# Mutating a minibinder against a Mut7-C RNAse domain-containing protein

The target is a Mut7-C RNAse domain-containing protein from Methanomicrobia.

Target sequence: MKENKGEKELRFVTDRMLGKLSTWLRILGHDTVYAAEVKGKSVEGEEDEDKALVAFAEHEARILLTRDKNLASSARKRGVQCVQIKTDDAMEQLKELLRHNVFINLEPVPARCSECNARVRKVAEGEEAILREKSYVPASMVGKCEFWVCERCGRIYWEGGHWRNMRERLRQLK

Starting binder: DDGYEFMMEPLAEKRFIFLIGSPEKNEAMALLVRYNEERDKFFVVDLFAITYEQYEELVEKYQ

Co-folded model of the target and the binder:
């Protein structure tokens, strides 16, 4: 294997039509900024949204994902790596990325919040109260599996009930 | 206002299926991933949407 020392993890910015794709890319562990979150978007009005998005992708060295053919063309003229997404369904959109040789990593533990792109950290012993604040957290799992929490919005992630068996098997492969 | 469960199961040498689902959203995804030892990373080879029922069936199968 010689996936070269491109040590940079793939980072994305998506246009407004790709919200679900952004969610899934974050779940898979990729730093993904959604167009509504771009700070420069209010610089000069409507037309400047597109320019702000391309400039942001350029400044942060992100791959721009868009359904807009003209935006994709503009990005490429500025040397911004860009993929035009043609399908409507988020799963098909992820498959499009694979077909474009966009190598998607999977982080086997949560790293990025699906909602806000913030860092997700492991919940420590003694912090169980934050788990009980969320009604969707299975109470029976507290103390029995690993949990992670978004540092910004508090969304909780956890291992499924069979995860320990899989971690043991994964150790055998390493 | 919901969470995600995840699970990974080996299929063959350096090949795994990764499952992630949300019971609250009644949605899940299955990913075929390849582990690259040199990079110590999992790369996505293929993926497909599955129903939460299919997710639960797969989880039970690999108990």
């Amino acid at each position: 294997m010689k996936e070269n020392k491109g040590e940079k993890e793939l980072r994305f910015v998506t246009d407004r039509m790709l919200g679900k794709l952004s969610t899934w890319l974050r779940i898979l562990g990729h730093d993904t900024v959604y167009a509504a979150e771009v700070k420069g978007k209010s610089v000069e009005g409507e037309e400047d949204e597109d320019k702000a998005l391309v400039a942001f992708a350029e400044h942060e060295a992100r791959i721009l994902l868009t359904r807009d053919k003209n935006l994709a063309s503009s990005a490429r003229k500025r040397g911004v790596q860009c993929v035009q997404i043609k399908t409507d369904d988020a799963m098909e959109q992820l498959k499009e990325l694979l077909r474009h040789n966009v190598f998607i990593n999977l982080e086997p533990v949560p790293a990025r919040c699906s909602e806000c792109n913030a860092r997700v950290r492991k919940v420590a012993e003694g912090e169980e109260a934050i788990l009980r604040e969320k009604s969707y957290v299975p109470a029976s799992m507290v103390g029995k599996c690993e949990f992670w929490v978004c540092e910004r919005c508090g969304r909780i992630y956890w291992e499924g009930g069979h995860w320990r068996n899989m971690r043991e098997r994964l150790r055998q492969l390493k | 206002d919901d969470g995600y469960e995840f699970m990974m199961e080996p299929l063959a040498e350096k090949r795994f299926i990764f499952l992630i689902g949300s019971p609250e959203k009644n949605e899940a995804m299955a990913l075929l991933v390849r582990y690259n030892e040199e990079r110590d990373k999992f790369f996505v080879v293929d993926l497909f949407a599955i129903t939460y029922e299919q997710y639960e069936e797969l989880v039970e199968k690999y108990q």

All structures and binding changes here are computed predictions, not laboratory measurements.

## Step 1: D2S

Problem. Binder loop residue D2 makes a salt bridge and a backbone hydrogen bond with target R155. Does D2S strengthen or weaken the complex?

Solution. It strengthens the predicted complex and becomes the current lead. S2 keeps the hydrogen bond without the salt bridge, and binder Y4 gains a backbone bond to target I156. A small, neutral residue may let the neighbouring strand pair better.

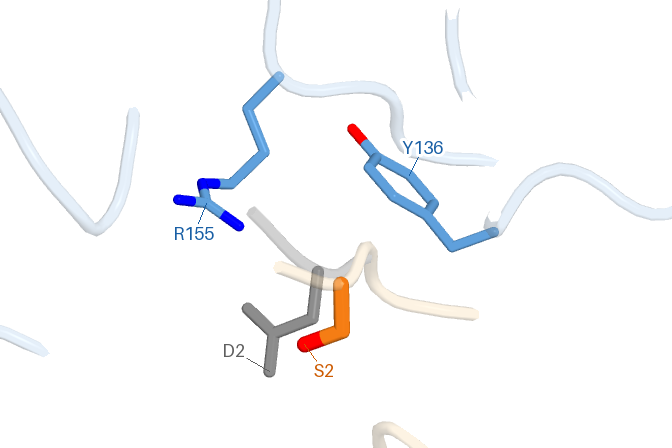
D2S, with the old side chain gray, the new one orange, and target Y136 and R155 blue. Dashes in these pictures mark polar contacts in a single prediction; a bond that most other predictions lack is treated as absent in the text.

## Step 2: V33L

Problem. V33, in the binder's third strand, rests against target L106. True or false: the V33L variant and the current lead bind about equally?

Solution. True, as modelled, so V33 stays. Leucine also reaches target L106, suggesting room for an extra carbon but no reward for it.

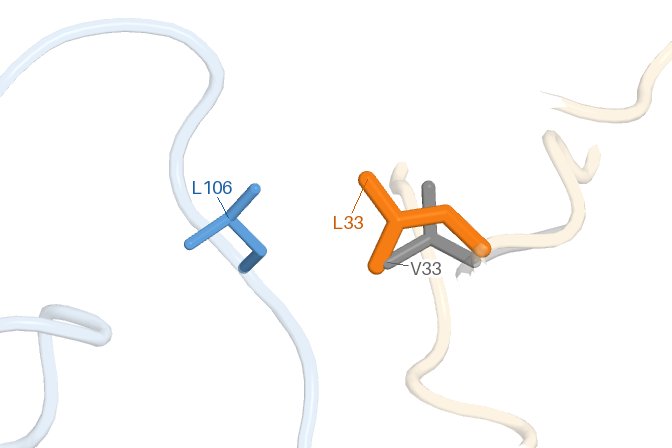
V33L beside target L106.

## Step 3: Y4Q

Problem. Y4, in the binder's first strand, lies against target I27 and Y157 and pairs with the backbone of I156 and W158. Explain briefly how Y4Q changes binding.

Solution. It erodes predicted binding and is dropped. Q4 keeps only the backbone bond to target W158. A flexible, polar side chain probably cannot replace the ring's broad packing surface.

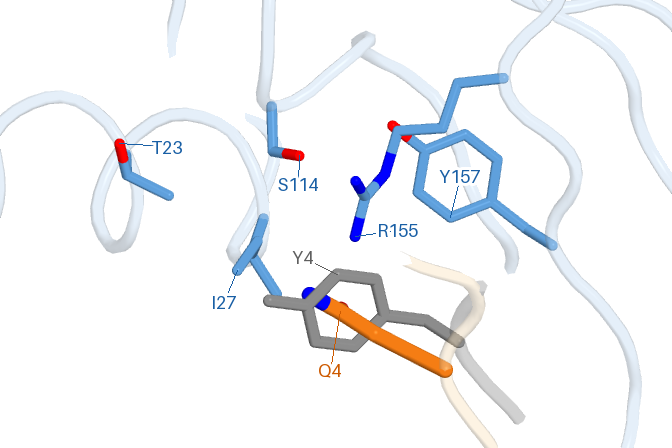
Y4Q among target T23, I27, S114, R155 and Y157.

## Step 4: F43D

Problem. F43, in the binder's fourth strand, touches target F103. How does F43D affect recognition of the target?

Solution. Predicted recognition looks essentially the same, and F43 remains. D43 hydrogen-bonds to target N105, which may offset the lost aromatic contact.

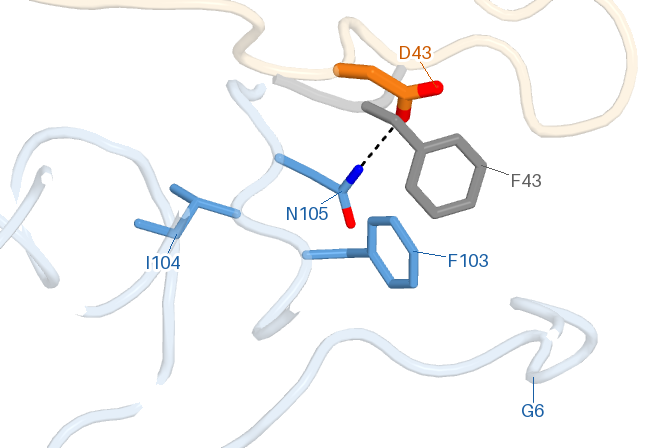
F43D with target G6, F103, I104 and N105.

## Step 5: L19N

Problem. L19, in the binder's second strand, has no consistent target contact. Does the L19N variant lose or gain affinity relative to the current lead?

Solution. It loses predicted affinity and is set aside. N19 makes no lasting contact either, while the backbone bond between binder Y4 and target I156 disappears. Direct contacts do not explain this; asparagine may support the binder's own sheet less well.

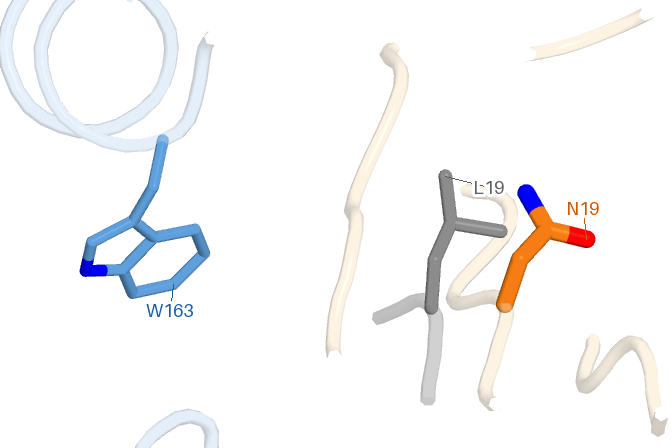
L19N with target W163.

## Step 6: F48E

Problem. F48, in the binder's fourth strand, has no regular partner on the target. Quick check on F48E: gain, loss or wash?

Solution. A predicted gain, so F48E joins D2S in the current lead. E48 only grazes target K95, and binder E24 now meets target Y136. A negative charge near that lysine may help, though so faint a contact is weak evidence.

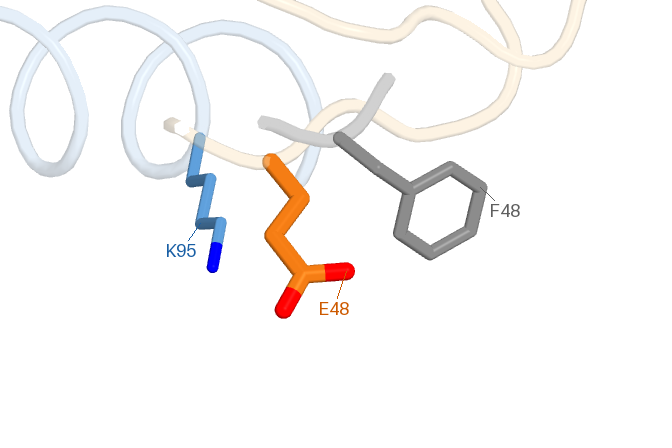
F48E near target K95.

## Step 7: F6M

Problem. F6, in the binder's first strand, nestles among target V109, P110, W148, W158 and E159, with backbone bonds to W158 and G160. Does F6M strengthen or weaken the complex?

Solution. It weakens the modelled complex, so F6 stays. M6 preserves both backbone bonds but packs only against target P110. With the strand still paired here, methionine may fill the site less well.

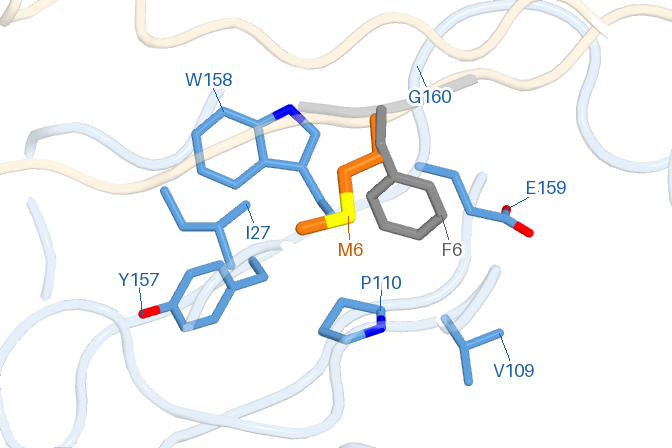
F6M amid target I27, V109, P110 and Y157 through G160.

## Step 8: S2Q

Problem. Binder loop residue S2 bonds through its backbone to target R155. True or false: the S2Q variant and the current lead bind about equally?

Solution. False; the variant is predicted to bind worse and is dropped. Q2 leans on target Y136 and gives up the R155 bond, while binder D1 loses its Y136 contact. The longer side chain seems to displace the binder's tip.

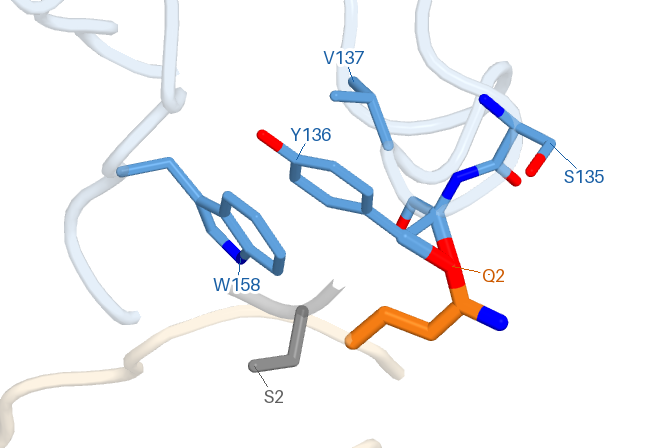
S2Q, with the old binder overlaid on the new pose, near target S135, Y136, V137 and W158.

## Step 9: S2E

Problem. S2E puts an acid at the same loop position, where serine's backbone engages target R155. How does binding change?

Solution. Predicted binding erodes, and S2 is retained. E2 keeps the backbone bond and adds a salt bridge to target R155, but sits close to target E115. Repulsion may outweigh the bridge, and all the variants here fit a preference for a small, neutral residue.

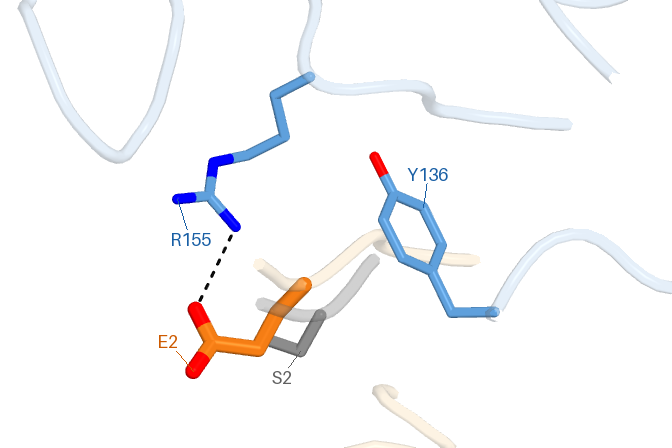
S2E beside target Y136 and R155.

## Step 10: F6H

Problem. Binder F6 sets its ring against target V109, P110, W148, W158 and E159. What does F6H do to recognition?

Solution. Computed recognition is about the same, and the current lead stands. H6 has no persistent target contact, but binder P23 meets target W158 and binder K25 forms a salt bridge with target E115. A shifted pose may compensate, so histidine need not be doing phenylalanine's job.

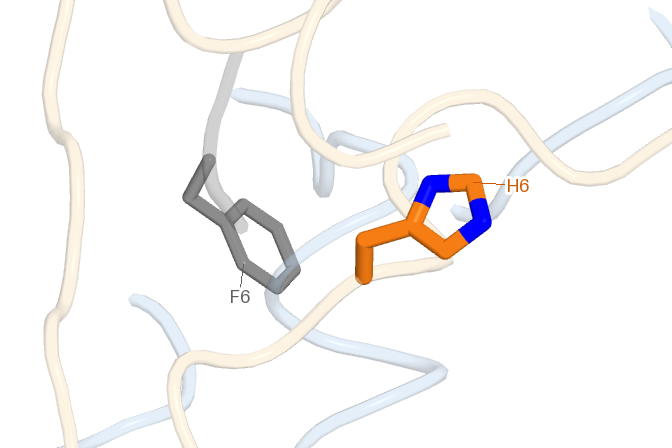
F6H, with the old binder overlaid on the new pose and no target residue close enough to draw.

## Step 11: F6Y

Problem. F6Y adds a hydroxyl to that same binder ring, which contacts target P110, W148 and W158, among others. Does the variant lose or gain affinity?

Solution. It is expected to lose affinity and is not kept. Y6 retains target P110, touches I27 and hydrogen-bonds to its backbone, but leaves both tryptophans. Satisfying the hydroxyl may pull the ring out of place.

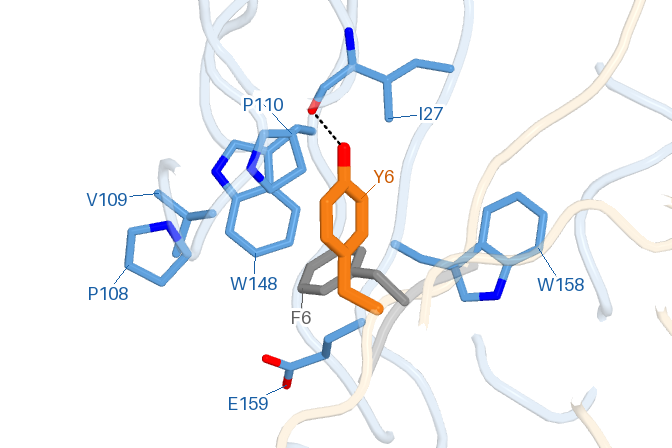
F6Y among target I27, P108, V109, P110, W148, W158 and E159.

## Step 12: M7E

Problem. M7, in the binder's first strand, makes no stable target contact. Is M7E a gain, a loss or a wash?

Solution. A predicted loss, so M7 stays. E7 contacts target G160 and H162 and hydrogen-bonds to the backbone of G161 and H162. However, binder F6 loses target W148, W158 and E159, so the new bonds may cost more valuable packing next door.

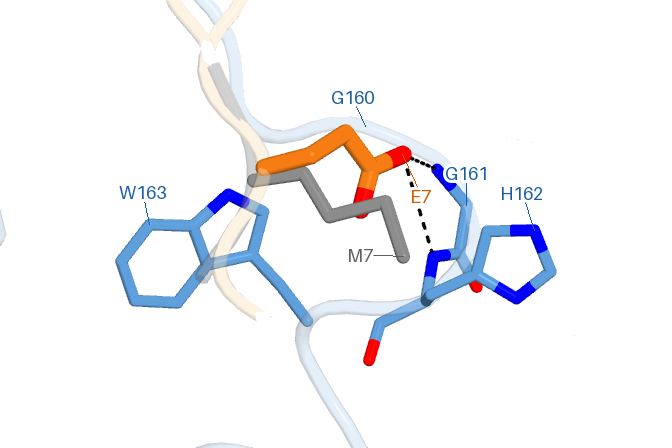
M7E alongside target G160, G161, H162 and W163.

## Step 13: A28G

Problem. A28, in the binder's third strand, has no sustained contact with the target. Does A28G strengthen or weaken the complex?

Solution. It strengthens the predicted complex and joins D2S and F48E in the current lead. G28 just brushes target W24 and M91. Removing the methyl may ease the strand's fit against this hydrophobic patch, but the contacts do not settle the cause.

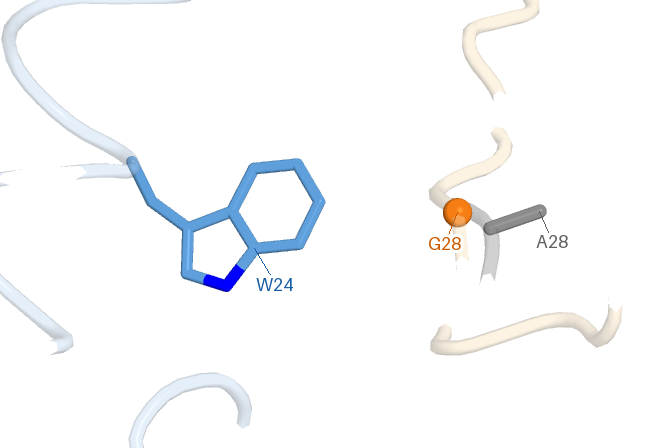
A28G near target W24.

## Step 14: E5G

Problem. E5, in the binder's first strand, hydrogen-bonds to target W158 and lies against W158 and G160. True or false: the E5G variant and the current lead bind about equally?

Solution. False; its computed binding is worse, and E5 remains. G5 scarcely reaches target W158, and binder F6 loses target W148, W158 and E159. Glycine removes the side chain and probably loosens the strand.

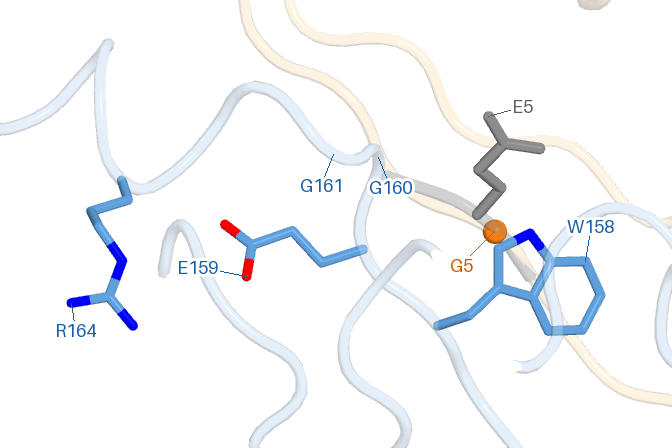
E5G with target W158, E159, G160, G161 and R164.

## Step 15: E9F

Problem. E9, further along that binder strand, touches and hydrogen-bonds to target H162. Explain briefly how E9F changes binding.

Solution. It leaves predicted binding about as is and is not adopted. F9 finds no consistent partner, while binder M7 picks up target G160. The bond to target H162 appears dispensable.

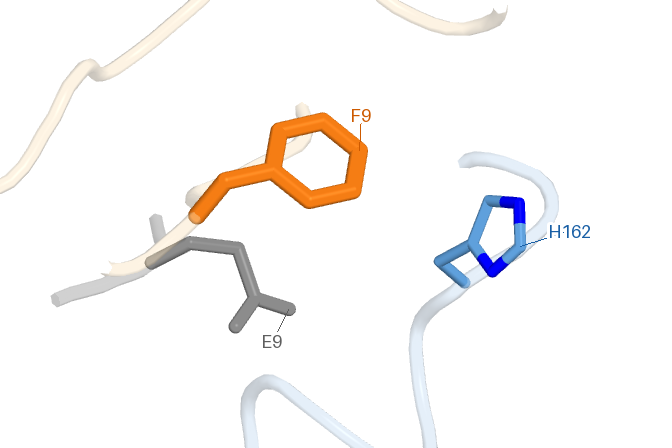
E9F beside target H162.

## Step 16: L31Q

Problem. L31, in the binder's third strand, sits against L28 on a target helix. How does L31Q affect recognition?

Solution. Predicted recognition suffers greatly, so L31 stays. Q31 makes only glancing contact with target L28 and L106, and binder M29 loses target L94. A polar amide is probably costly to bury among these leucines.

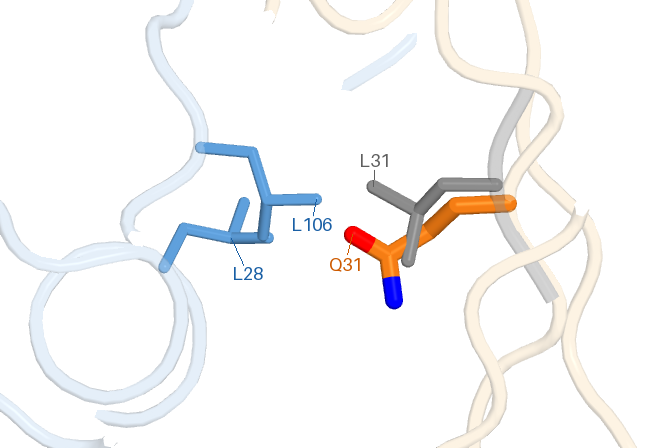
L31Q with target L28 and L106.

## The design with D2S, A28G and F48E

The best design overall carries these three mutations and is predicted to bind far better than the start.

Final binder: DSGYEFMMEPLAEKRFIFLIGSPEKNEGMALLVRYNEERDKFFVVDLEAITYEQYEELVEKYQ

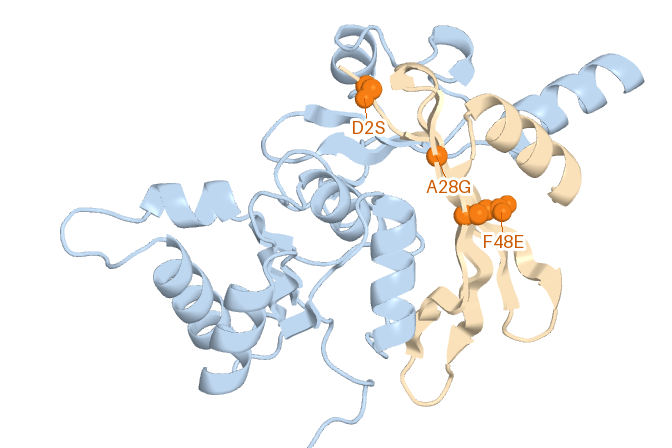
The final complex, with the target pale blue, the binder pale orange and the side chains changed by D2S, A28G and F48E as orange spheres.

## What this target wants from a binder

The predictions favor a first binder strand that pairs with the backbone of target I156, W158 and G160. On it, they prefer aromatic Y4, hydrogen-bonding E5 and phenylalanine at position 6, although histidine there does about as well in an apparently shifted pose.

They also favor a hydrophobic sheet face against the target's helices, with binder L31 the clearest case. Binder M29, V44 and L47 add nonpolar contacts, and binder F42 and V44 pair with the backbone of target L106 and I104, though no mutation tests these positions.

Elsewhere on the binder, the predictions prefer small, neutral serine at 2, glycine at 28 and glutamate at 48, while 9, 33 and 43 tolerate the changes tried. They disfavor amides in place of binder L19 or L31, long side chains at 2, glycine at 5, and new hydrogen bonds that come at the expense of aromatic packing.